The target is a thioesterase domain-containing protein from a Sporosarcina species.

Target sequence: MGDVCVKTVVSDKVKNINNTLHGGAIVSLMDVAISSTLRSIHPEPVTTVSLTTNFINPAEFGKTVYASASIVDSKSRIRYVNSRVLDEDGKVIADGMGVFSLLKTNNKT

Starting nanobody, numbered sequentially along the chain: QVQLVESGGGLVQAGGSLRLSCAASGFTISWGGIAWYRQAPGKEREWVAAILFFGSITKYADSVKGRFTISRDNAKNTVYLQMNSLKPEDTAVYYCYVGDRRDYWGQGTQVTVSA

Co-folded model of the target and the binder:
Amino acid sequence: MGDVCVKTVVSDKVKNINNTLHGGAIVSLMDVAISSTLRSIHPEPVTTVSLTTNFINPAEFGKTVYASASIVDSKSRIRYVNSRVLDEDGKVIADGMGVFSLLKTNNKT
Amino acid sequence: QVQLVESGGGLVQAGGSLRLSCAASGFTISWGGIAWYRQAPGKEREWVAAILFFGSITKYADSVKGRFTISRDNAKNTVYLQMNSLKPEDTAVYYCYVGDRRDYWGQGTQVTVSA
């Protein structure tokens, strides 16, 4: 549980105008952490159905932030996944809950 | 309600060792981050070490690297700080900390290192 961990450094490329990590970058980091976790277990491609994010504390410029994910439940091709972002000091930056779907190559739309 | 209780402080001679404990309730440490801070008299509180997620990431202040080790016991919901090769400069009240929607601090445990 929590074996996949992705990170990024808060830099000029990903910060908002207030010199903290952009909310979109936080969401993108969580999406990658969830997708990577699911791909480590499942051969199917995955897609995001939804990802709800709570921004708890700002991620300060120059610090590394880490995202990890944990699968909460599974039904059919659906995976319910939590994700959390921490800074290197152990502070919680964001929490997320995602619904992801395993895709079949022959699934008719 | 989150509560953090530190223990294991005391008086020790320079070069000695202590192991601090931070027992958490109302918060599951296996998915979170817990940090140790310390505050010497008349000084600002300073970060010492942190352990993230399931123990996969540990971080240390430069002043304690190689001497202090942070670890956790998820079954006991407890984080430890093993302090070796203690110096008088390590004298402080040590606090464990959780930074969630609110800042949660323990009441602290005194560590005194005599020359």

All structures and outcomes here are computed predictions, and none comes from a binding experiment.

The first candidate makes the CDR3 substitutions Asp100Ser/Arg101Lys in the starting nanobody, which serves as the working design. Asp100 lies near the like-charged target Asp95, and Arg101 rests against target Ile56. Computed binding goes down, and the pair is dropped. The model cannot place the variant reliably, so the contacts do not explain why removing an apparent repulsion fails to help.

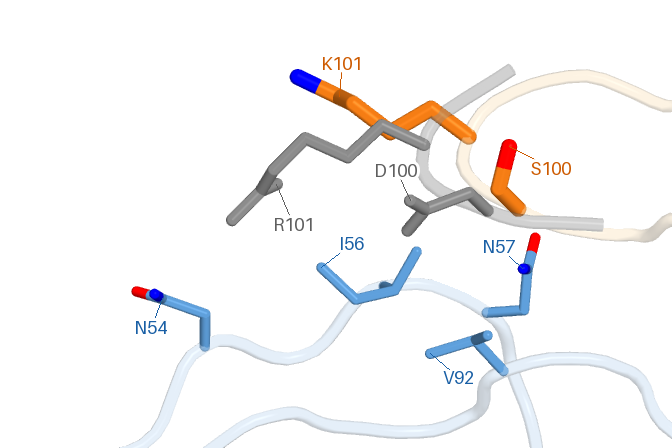
Asp100Ser/Arg101Lys near target Asn54, Ile56, Asn57 and Val92, with old side chains in gray, new ones in orange and target residues in blue. Here and below, any dashes link polar atoms that lie close in one sampled model; some don't hold up in repeat predictions, and the text doesn't count them.

Lys59Arg changes a CDR2 residue that lies against target Glu88. Computed binding holds about level, so Lys59 stays. The arginine forms a salt bridge with Glu88 and also reaches Tyr66, but an exposed ion pair may gain little over contact with water.

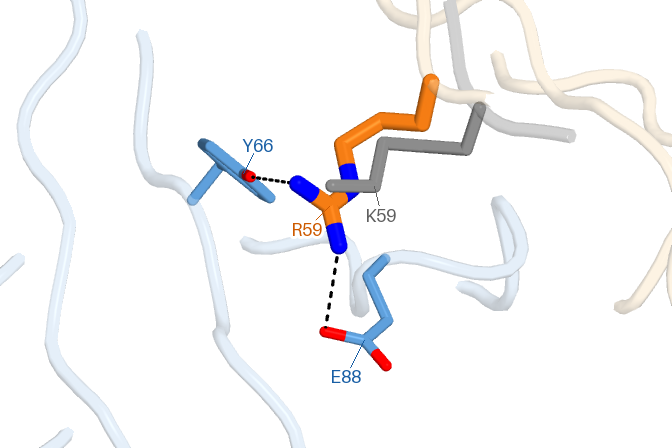
Lys59Arg with target Tyr66 and Glu88.

Arg101Phe puts an aromatic ring where the arginine meets target Ile56. There is little change in computed binding, and the substitution is not kept. Phenylalanine preserves the Ile56 contact, and binder Asp100 no longer sits near target Asp95. A positive charge at 101 therefore seems dispensable in this design.

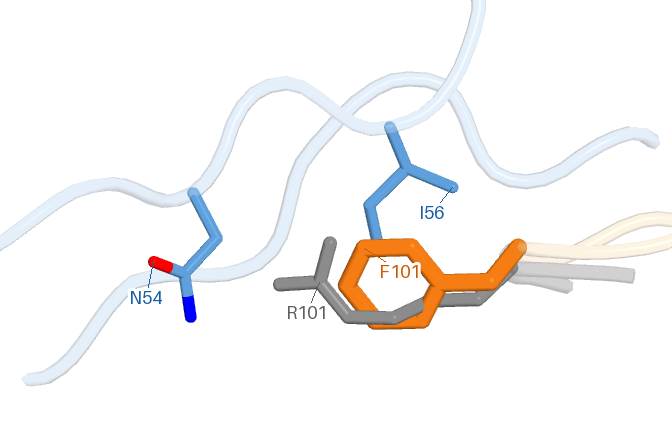
Arg101Phe with target Asn54 and Ile56.

Gly32Asn/Ile57Tyr/Gly99Tyr/Arg101Thr spans all three CDRs. On the target, Gly32 grazes Arg84 and Leu86, Ile57 contacts Cys5 and Tyr66, Gly99 makes a backbone-to-backbone hydrogen bond with Val92, and Arg101 touches Ile56. The candidate is rejected as computed binding goes down. No dependable binding mode emerges. Side chains in place of the glycines could crowd the interface, but no single substitution can be blamed.

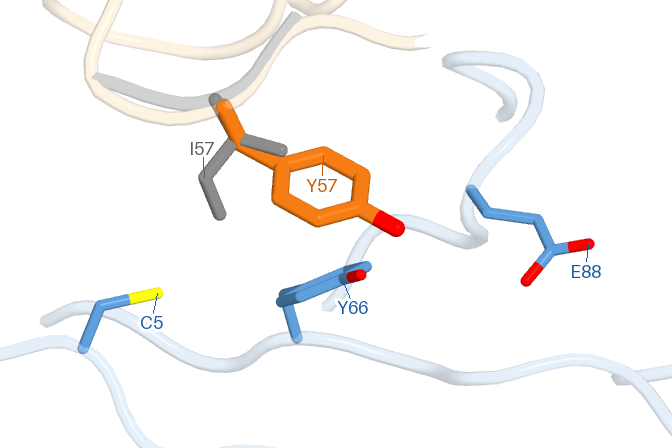
Ile57Tyr, laid onto the earlier design's pose, with target Cys5, Tyr66 and Glu88.

Trp31Glu replaces a CDR1 tryptophan that spreads across the target's strands at Ser68, Ala69, Ser70, Asn82, Ser83 and Arg84. Computed binding goes down and the tryptophan stays. The variant's position on the target is uncertain. Glutamate might in principle pair with Arg84, but it probably offers too little nonpolar surface to cover this patch.

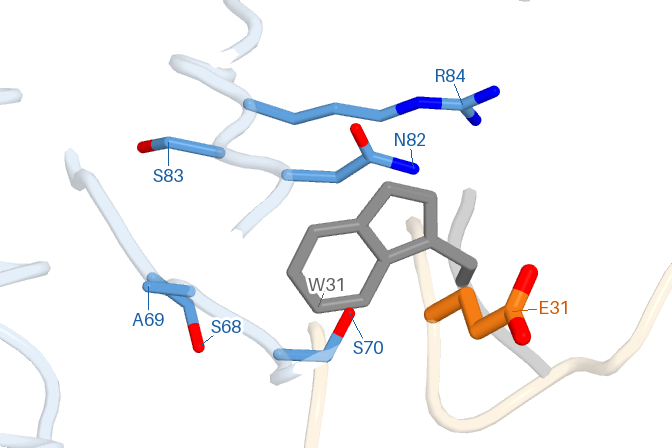
Trp31Glu with target Ser68 to Ser70 and Asn82 to Arg84.

Trp31Tyr/Arg101Thr puts a smaller aromatic on that same patch and shortens the residue touching target Ile56. With this pair, computed binding goes down, leaving the working design unchanged. The model finds no convincing arrangement. Tyrosine's polar hydroxyl may fit the patch poorly, although Thr101 could equally be responsible.

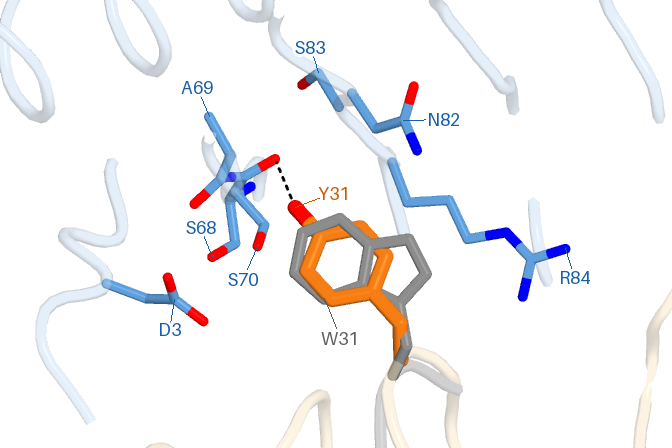
Trp31Tyr with target Asp3, Ser68 to Ser70 and Asn82 to Arg84.

The next candidate is Ala35Leu/Ala50Leu/Leu52Glu/Ile57Leu. Ala35 brushes target Asp89 and Ala50 sits against it, while Leu52 contacts target Tyr66 and Leu86, and Ile57 contacts Cys5 and Tyr66. Computed binding goes down, and none of these is retained. The complex is poorly defined. Larger residues may leave no room for the Asp89 loop, and Glu52 would put a charge into a hydrophobic contact close to acidic target residues.

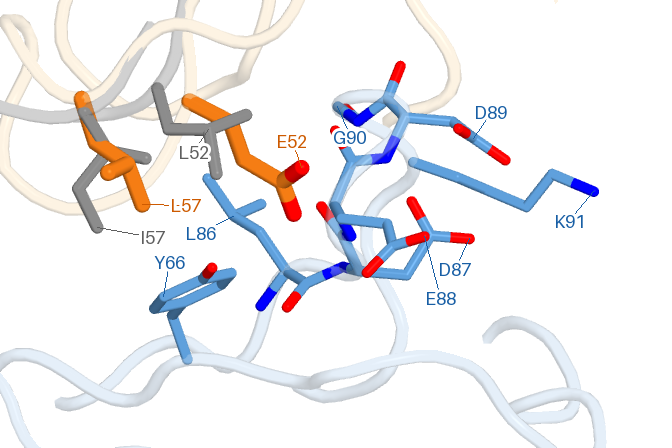
Leu52Glu/Ile57Leu, laid onto the earlier design's pose, with target Tyr66 and Leu86 to Lys91.

Trp31Met/Phe54Trp exchanges the ring covering the target's Ser68 and Arg84 strands for a flexible nonpolar chain, and enlarges a CDR2 residue that only skims target Gly2. Computed binding goes up, making this the working design. Met31 keeps just the Arg84 contact, while Trp54 settles on target Ser70. Binder Lys59 also gains target Tyr66, and Asp100 gains Val92. The new tryptophan may cover ground that the old one gave up, though the two effects cannot be separated.

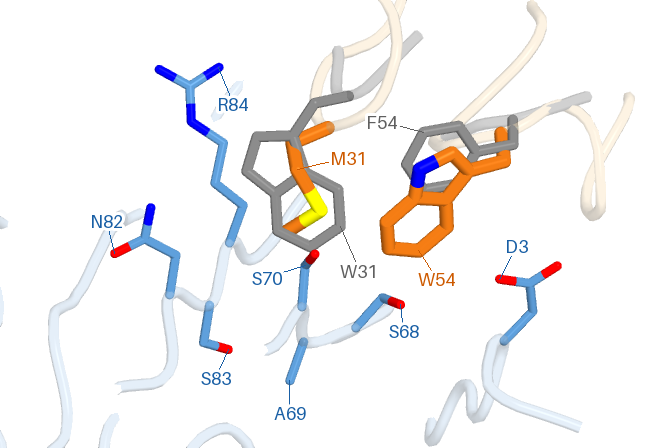
Trp31Met/Phe54Trp with target Asp3, Ser68 to Ser70 and Asn82 to Arg84.

Leu52Arg/Arg101Leu alters the leucine against target Tyr66 and Leu86, along with the arginine on target Ile56. Computed binding goes down sharply, so both are discarded. The nanobody has no reliable placement. Since position 101 tolerated a nonpolar phenylalanine earlier, the likelier cause is a long, charged side chain in the hydrophobic site at 52.

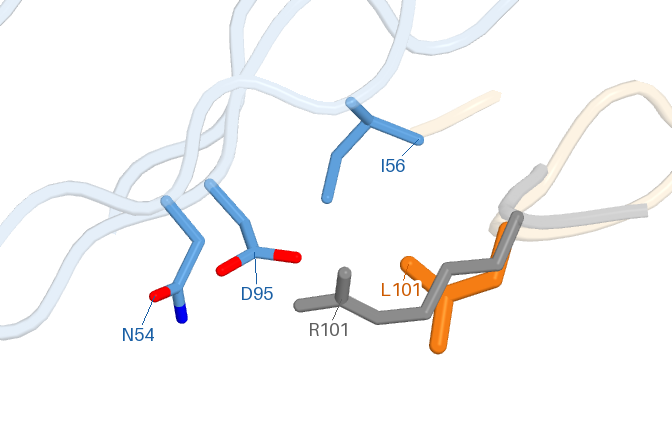
Arg101Leu, laid onto the earlier design's pose, with target Asn54, Ile56 and Asp95.

Gly99Tyr, now alone, adds a ring to the CDR3 residue whose backbone hydrogen-bonds to that of target Val92. The result is a large fall in computed binding, and glycine stays. No clear binding mode survives. With the two backbones so close, there is probably no space for a side chain this big.

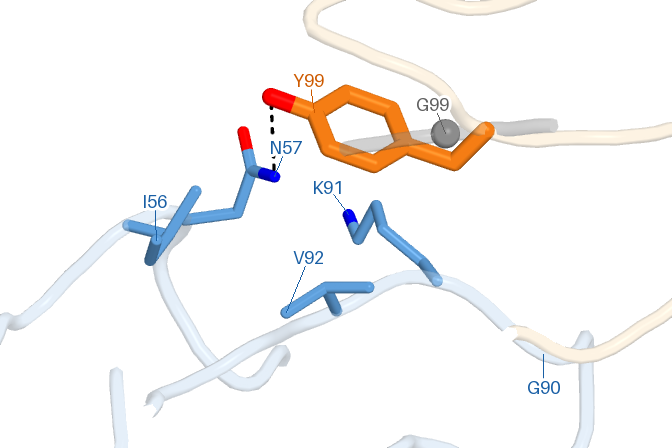
Gly99Tyr with target Ile56, Asn57 and Gly90 to Val92.

Gly99Ser gives the same partner of target Val92 a small polar side chain. Computed binding goes up, and Ser99 joins the working design. The serine lies against target Lys91 and Val92 and hydrogen-bonds to the Val92 backbone. Elsewhere, binder Met31 gains target Ser68 and Asn82, and framework Trp47 hydrogen-bonds to the backbone of target Asp89. Binder Asp100 leaves Val92, and Arg101 leaves Ile56. Serine appears small enough to fit while adding contact that glycine cannot supply.

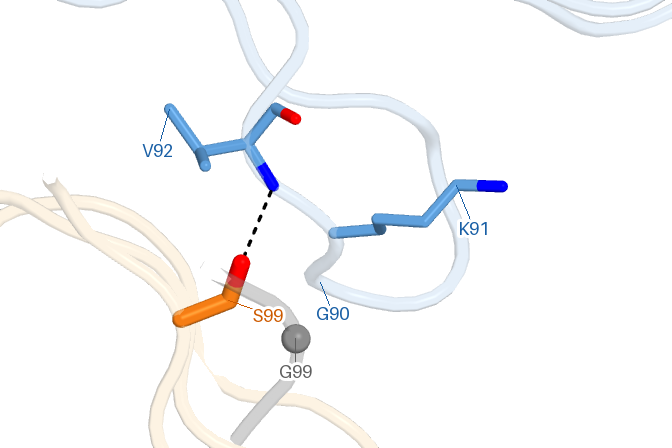
Gly99Ser with target Gly90, Lys91 and Val92.

In Gly33Ser/Phe53Leu/Tyr97Asp/Arg101Asp, the original Gly33 lightly touches target Leu86 and Gly90, and Tyr97 skims Gly90 and Lys91. Phe53 covers target Cys5, Tyr66, Ala67, Ser68, Arg84 and Leu86. Arg101 by now forms a salt bridge with target Asp95, while lying near the like-charged Arg84. Computed binding goes down steeply and the set is abandoned. The model cannot settle on a complex. Losing the broad Phe53 ring and facing Asp95 with another acid are both plausible causes.

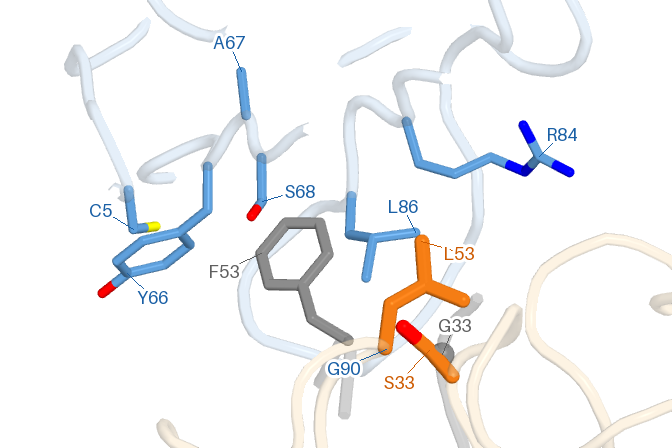
Phe53Leu/Gly33Ser, laid onto the earlier design's pose, with target Cys5, Tyr66 to Ser68, Arg84, Leu86 and Gly90.

Gly33Val adds a branched side chain to the CDR1 glycine that grazes target Leu86 and Gly90. Down goes computed binding, by a wide margin, so Gly33 remains. The variant cannot be docked with confidence. The glycine's light contact may conceal a tight space, or the loop may need a backbone shape that valine resists.

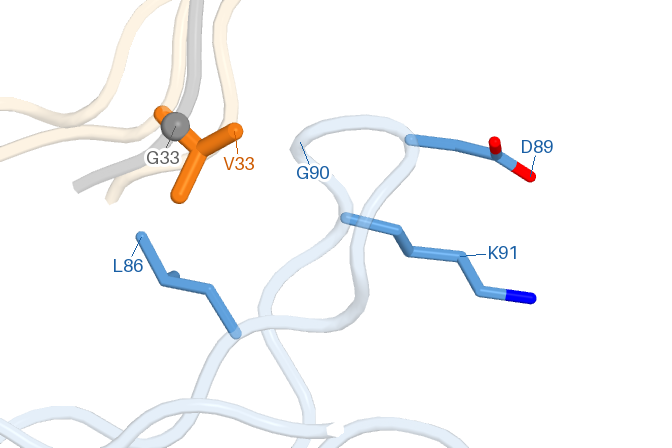
Gly33Val, laid onto the earlier design's pose, with target Leu86 and Asp89 to Lys91.

Gly32Arg/Asp100Tyr enlarges a glycine that just reaches target Leu86 and replaces an aspartate that now forms a salt bridge with target Arg84. Computed binding goes down a long way, and neither is kept. No trustworthy placement is found. Arg32 would bring positive charge near Arg84 just as its acidic partner is removed, though the bulk of either new residue could also matter.

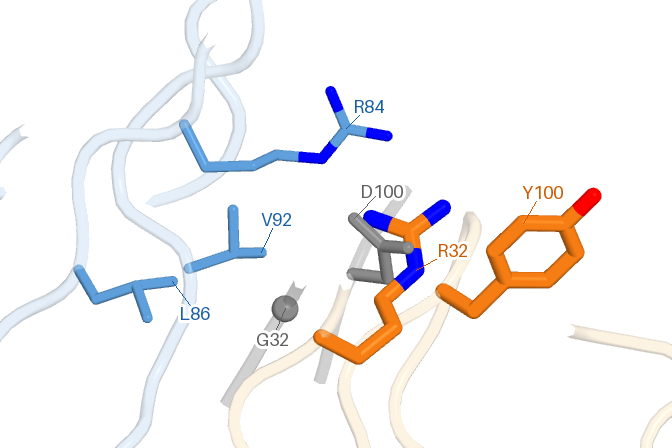
Asp100Tyr/Gly32Arg, laid onto the earlier design's pose, with target Arg84, Leu86 and Val92.

Asp100Met swaps that acidic partner of target Arg84 for a nonpolar chain. Computed binding is essentially unchanged, and the working design keeps Asp100. Methionine lies along Arg84, binder Ser30 gains a hydrogen bond to the same arginine, and Trp54 reaches target Met1. These contacts seem to make up for the lost salt bridge.

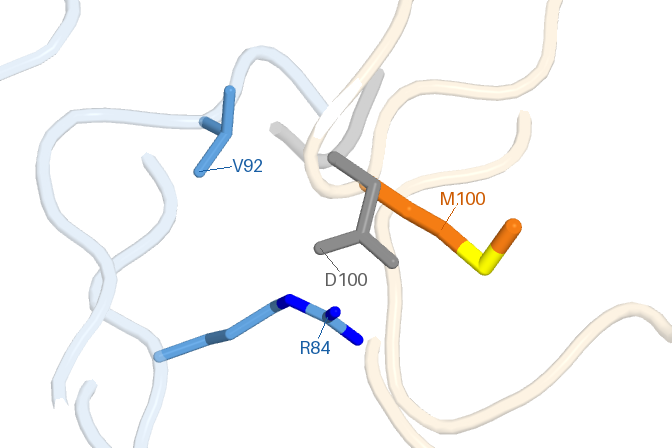
Asp100Met with target Arg84 and Val92.

Tyr97Gln removes a CDR3 ring that only brushes target Gly90 and Lys91. Here computed binding goes down, so the tyrosine is retained. Glutamine makes no consistent contact with the target. So light a contact hardly explains the loss, and the ring may also support the nanobody's own loops.

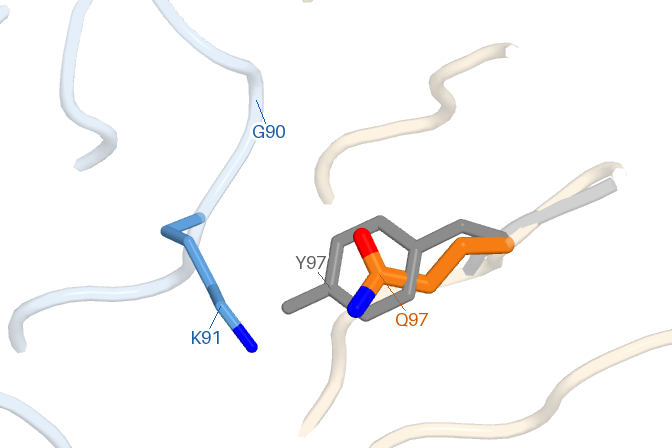
Tyr97Gln with target Gly90 and Lys91.

Met31Trp/Gly32Glu/Lys59Arg/Asp100Met comes next. Met31 by now covers target Ser68 to Ser70 and Asn82 to Arg84, and Gly32 grazes Leu86. Lys59 rests on and hydrogen-bonds to target Tyr66, while Asp100 pairs with Arg84. Computed binding goes up, and all four substitutions enter the working design.

Trp31 covers the same patch apart from Ser68 and adds a backbone hydrogen bond to target Arg84. Arg59 trades Tyr66 for a salt bridge with target Glu88. Glu32 only skims target Arg84 and Leu86, and Met100 skims Val92. Binder Trp54 regains target Ser70, and Arg101 no longer lies near Arg84. Arg59 and Met100 each made little difference alone in earlier designs, so the gain may come from Trp31, Glu32 or the combination.

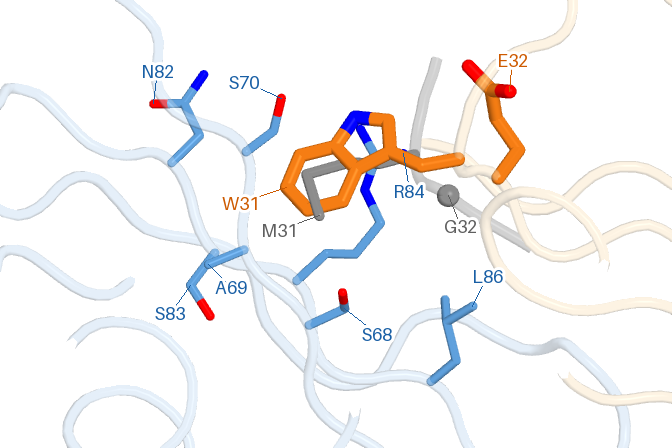
Met31Trp/Gly32Glu with target Ser68 to Ser70, Asn82 to Arg84 and Leu86.

Glu32Gln/Leu52Tyr neutralizes the acid beside target Arg84 and Leu86, and enlarges the leucine against target Tyr66 and Leu86. Computed binding goes down heavily, and the pair is set aside. The predicted complex is unreliable. Tyrosine may overfill the site at 52, or the negative charge near Arg84 may be missed.

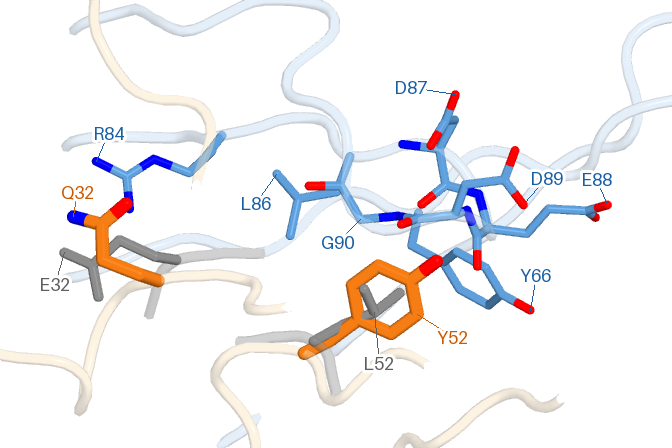
Leu52Tyr/Glu32Gln, laid onto the earlier design's pose, with target Tyr66, Arg84 and Leu86 to Gly90.

The best design overall carries Gly32Glu/Phe54Trp/Lys59Arg/Gly99Ser/Asp100Met relative to the start, with tryptophan restored at 31. Its computed binding is far above that of the starting nanobody, although the interface is predicted with only moderate confidence.

Final sequence: QVQLVESGGGLVQAGGSLRLSCAASGFTISWEGIAWYRQAPGKEREWVAAILFWGSITRYADSVKGRFTISRDNAKNTVYLQMNSLKPEDTAVYYCYVSMRRDYWGQGTQVTVSA

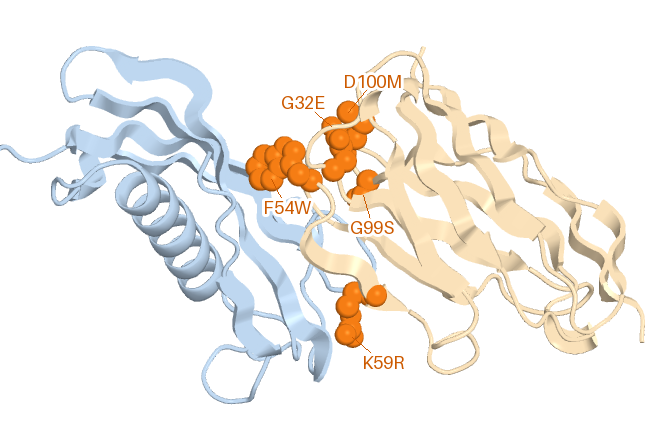
The whole final complex, with the target in pale blue, the binder in pale orange and side chains that differ from the start as orange spheres.

Against this target, the predictions favor nonpolar cover of the exposed strands. Binder Trp31 lies over target Ala69, Ser70 and Asn82 to Arg84, with Trp54 alongside on Ser70. Methionine can also serve at 31 when Trp54 is present. Binder Leu52, Phe53 and Ile57 share the patch formed by target Cys5, Tyr66 and Leu86. Every candidate altering them loses computed binding, though each also carries other substitutions.

Around the target's Asp89 to Val92 loop, the models favor a close fit from small residues, namely Gly33, Ala50 and a hydrogen-bonding Ser99, flanked by Trp47 and Tyr97. Binder Arg59 and Arg101 match target Glu88 and Asp95 in charge, but salt bridges alone show little predicted benefit.

The predictions argue against an acid at 31, valine at 33, tyrosine at 99 and glutamine in place of Tyr97. Less directly, they also disfavor charge or extra bulk at 52 and arginine at 32, beside target Arg84.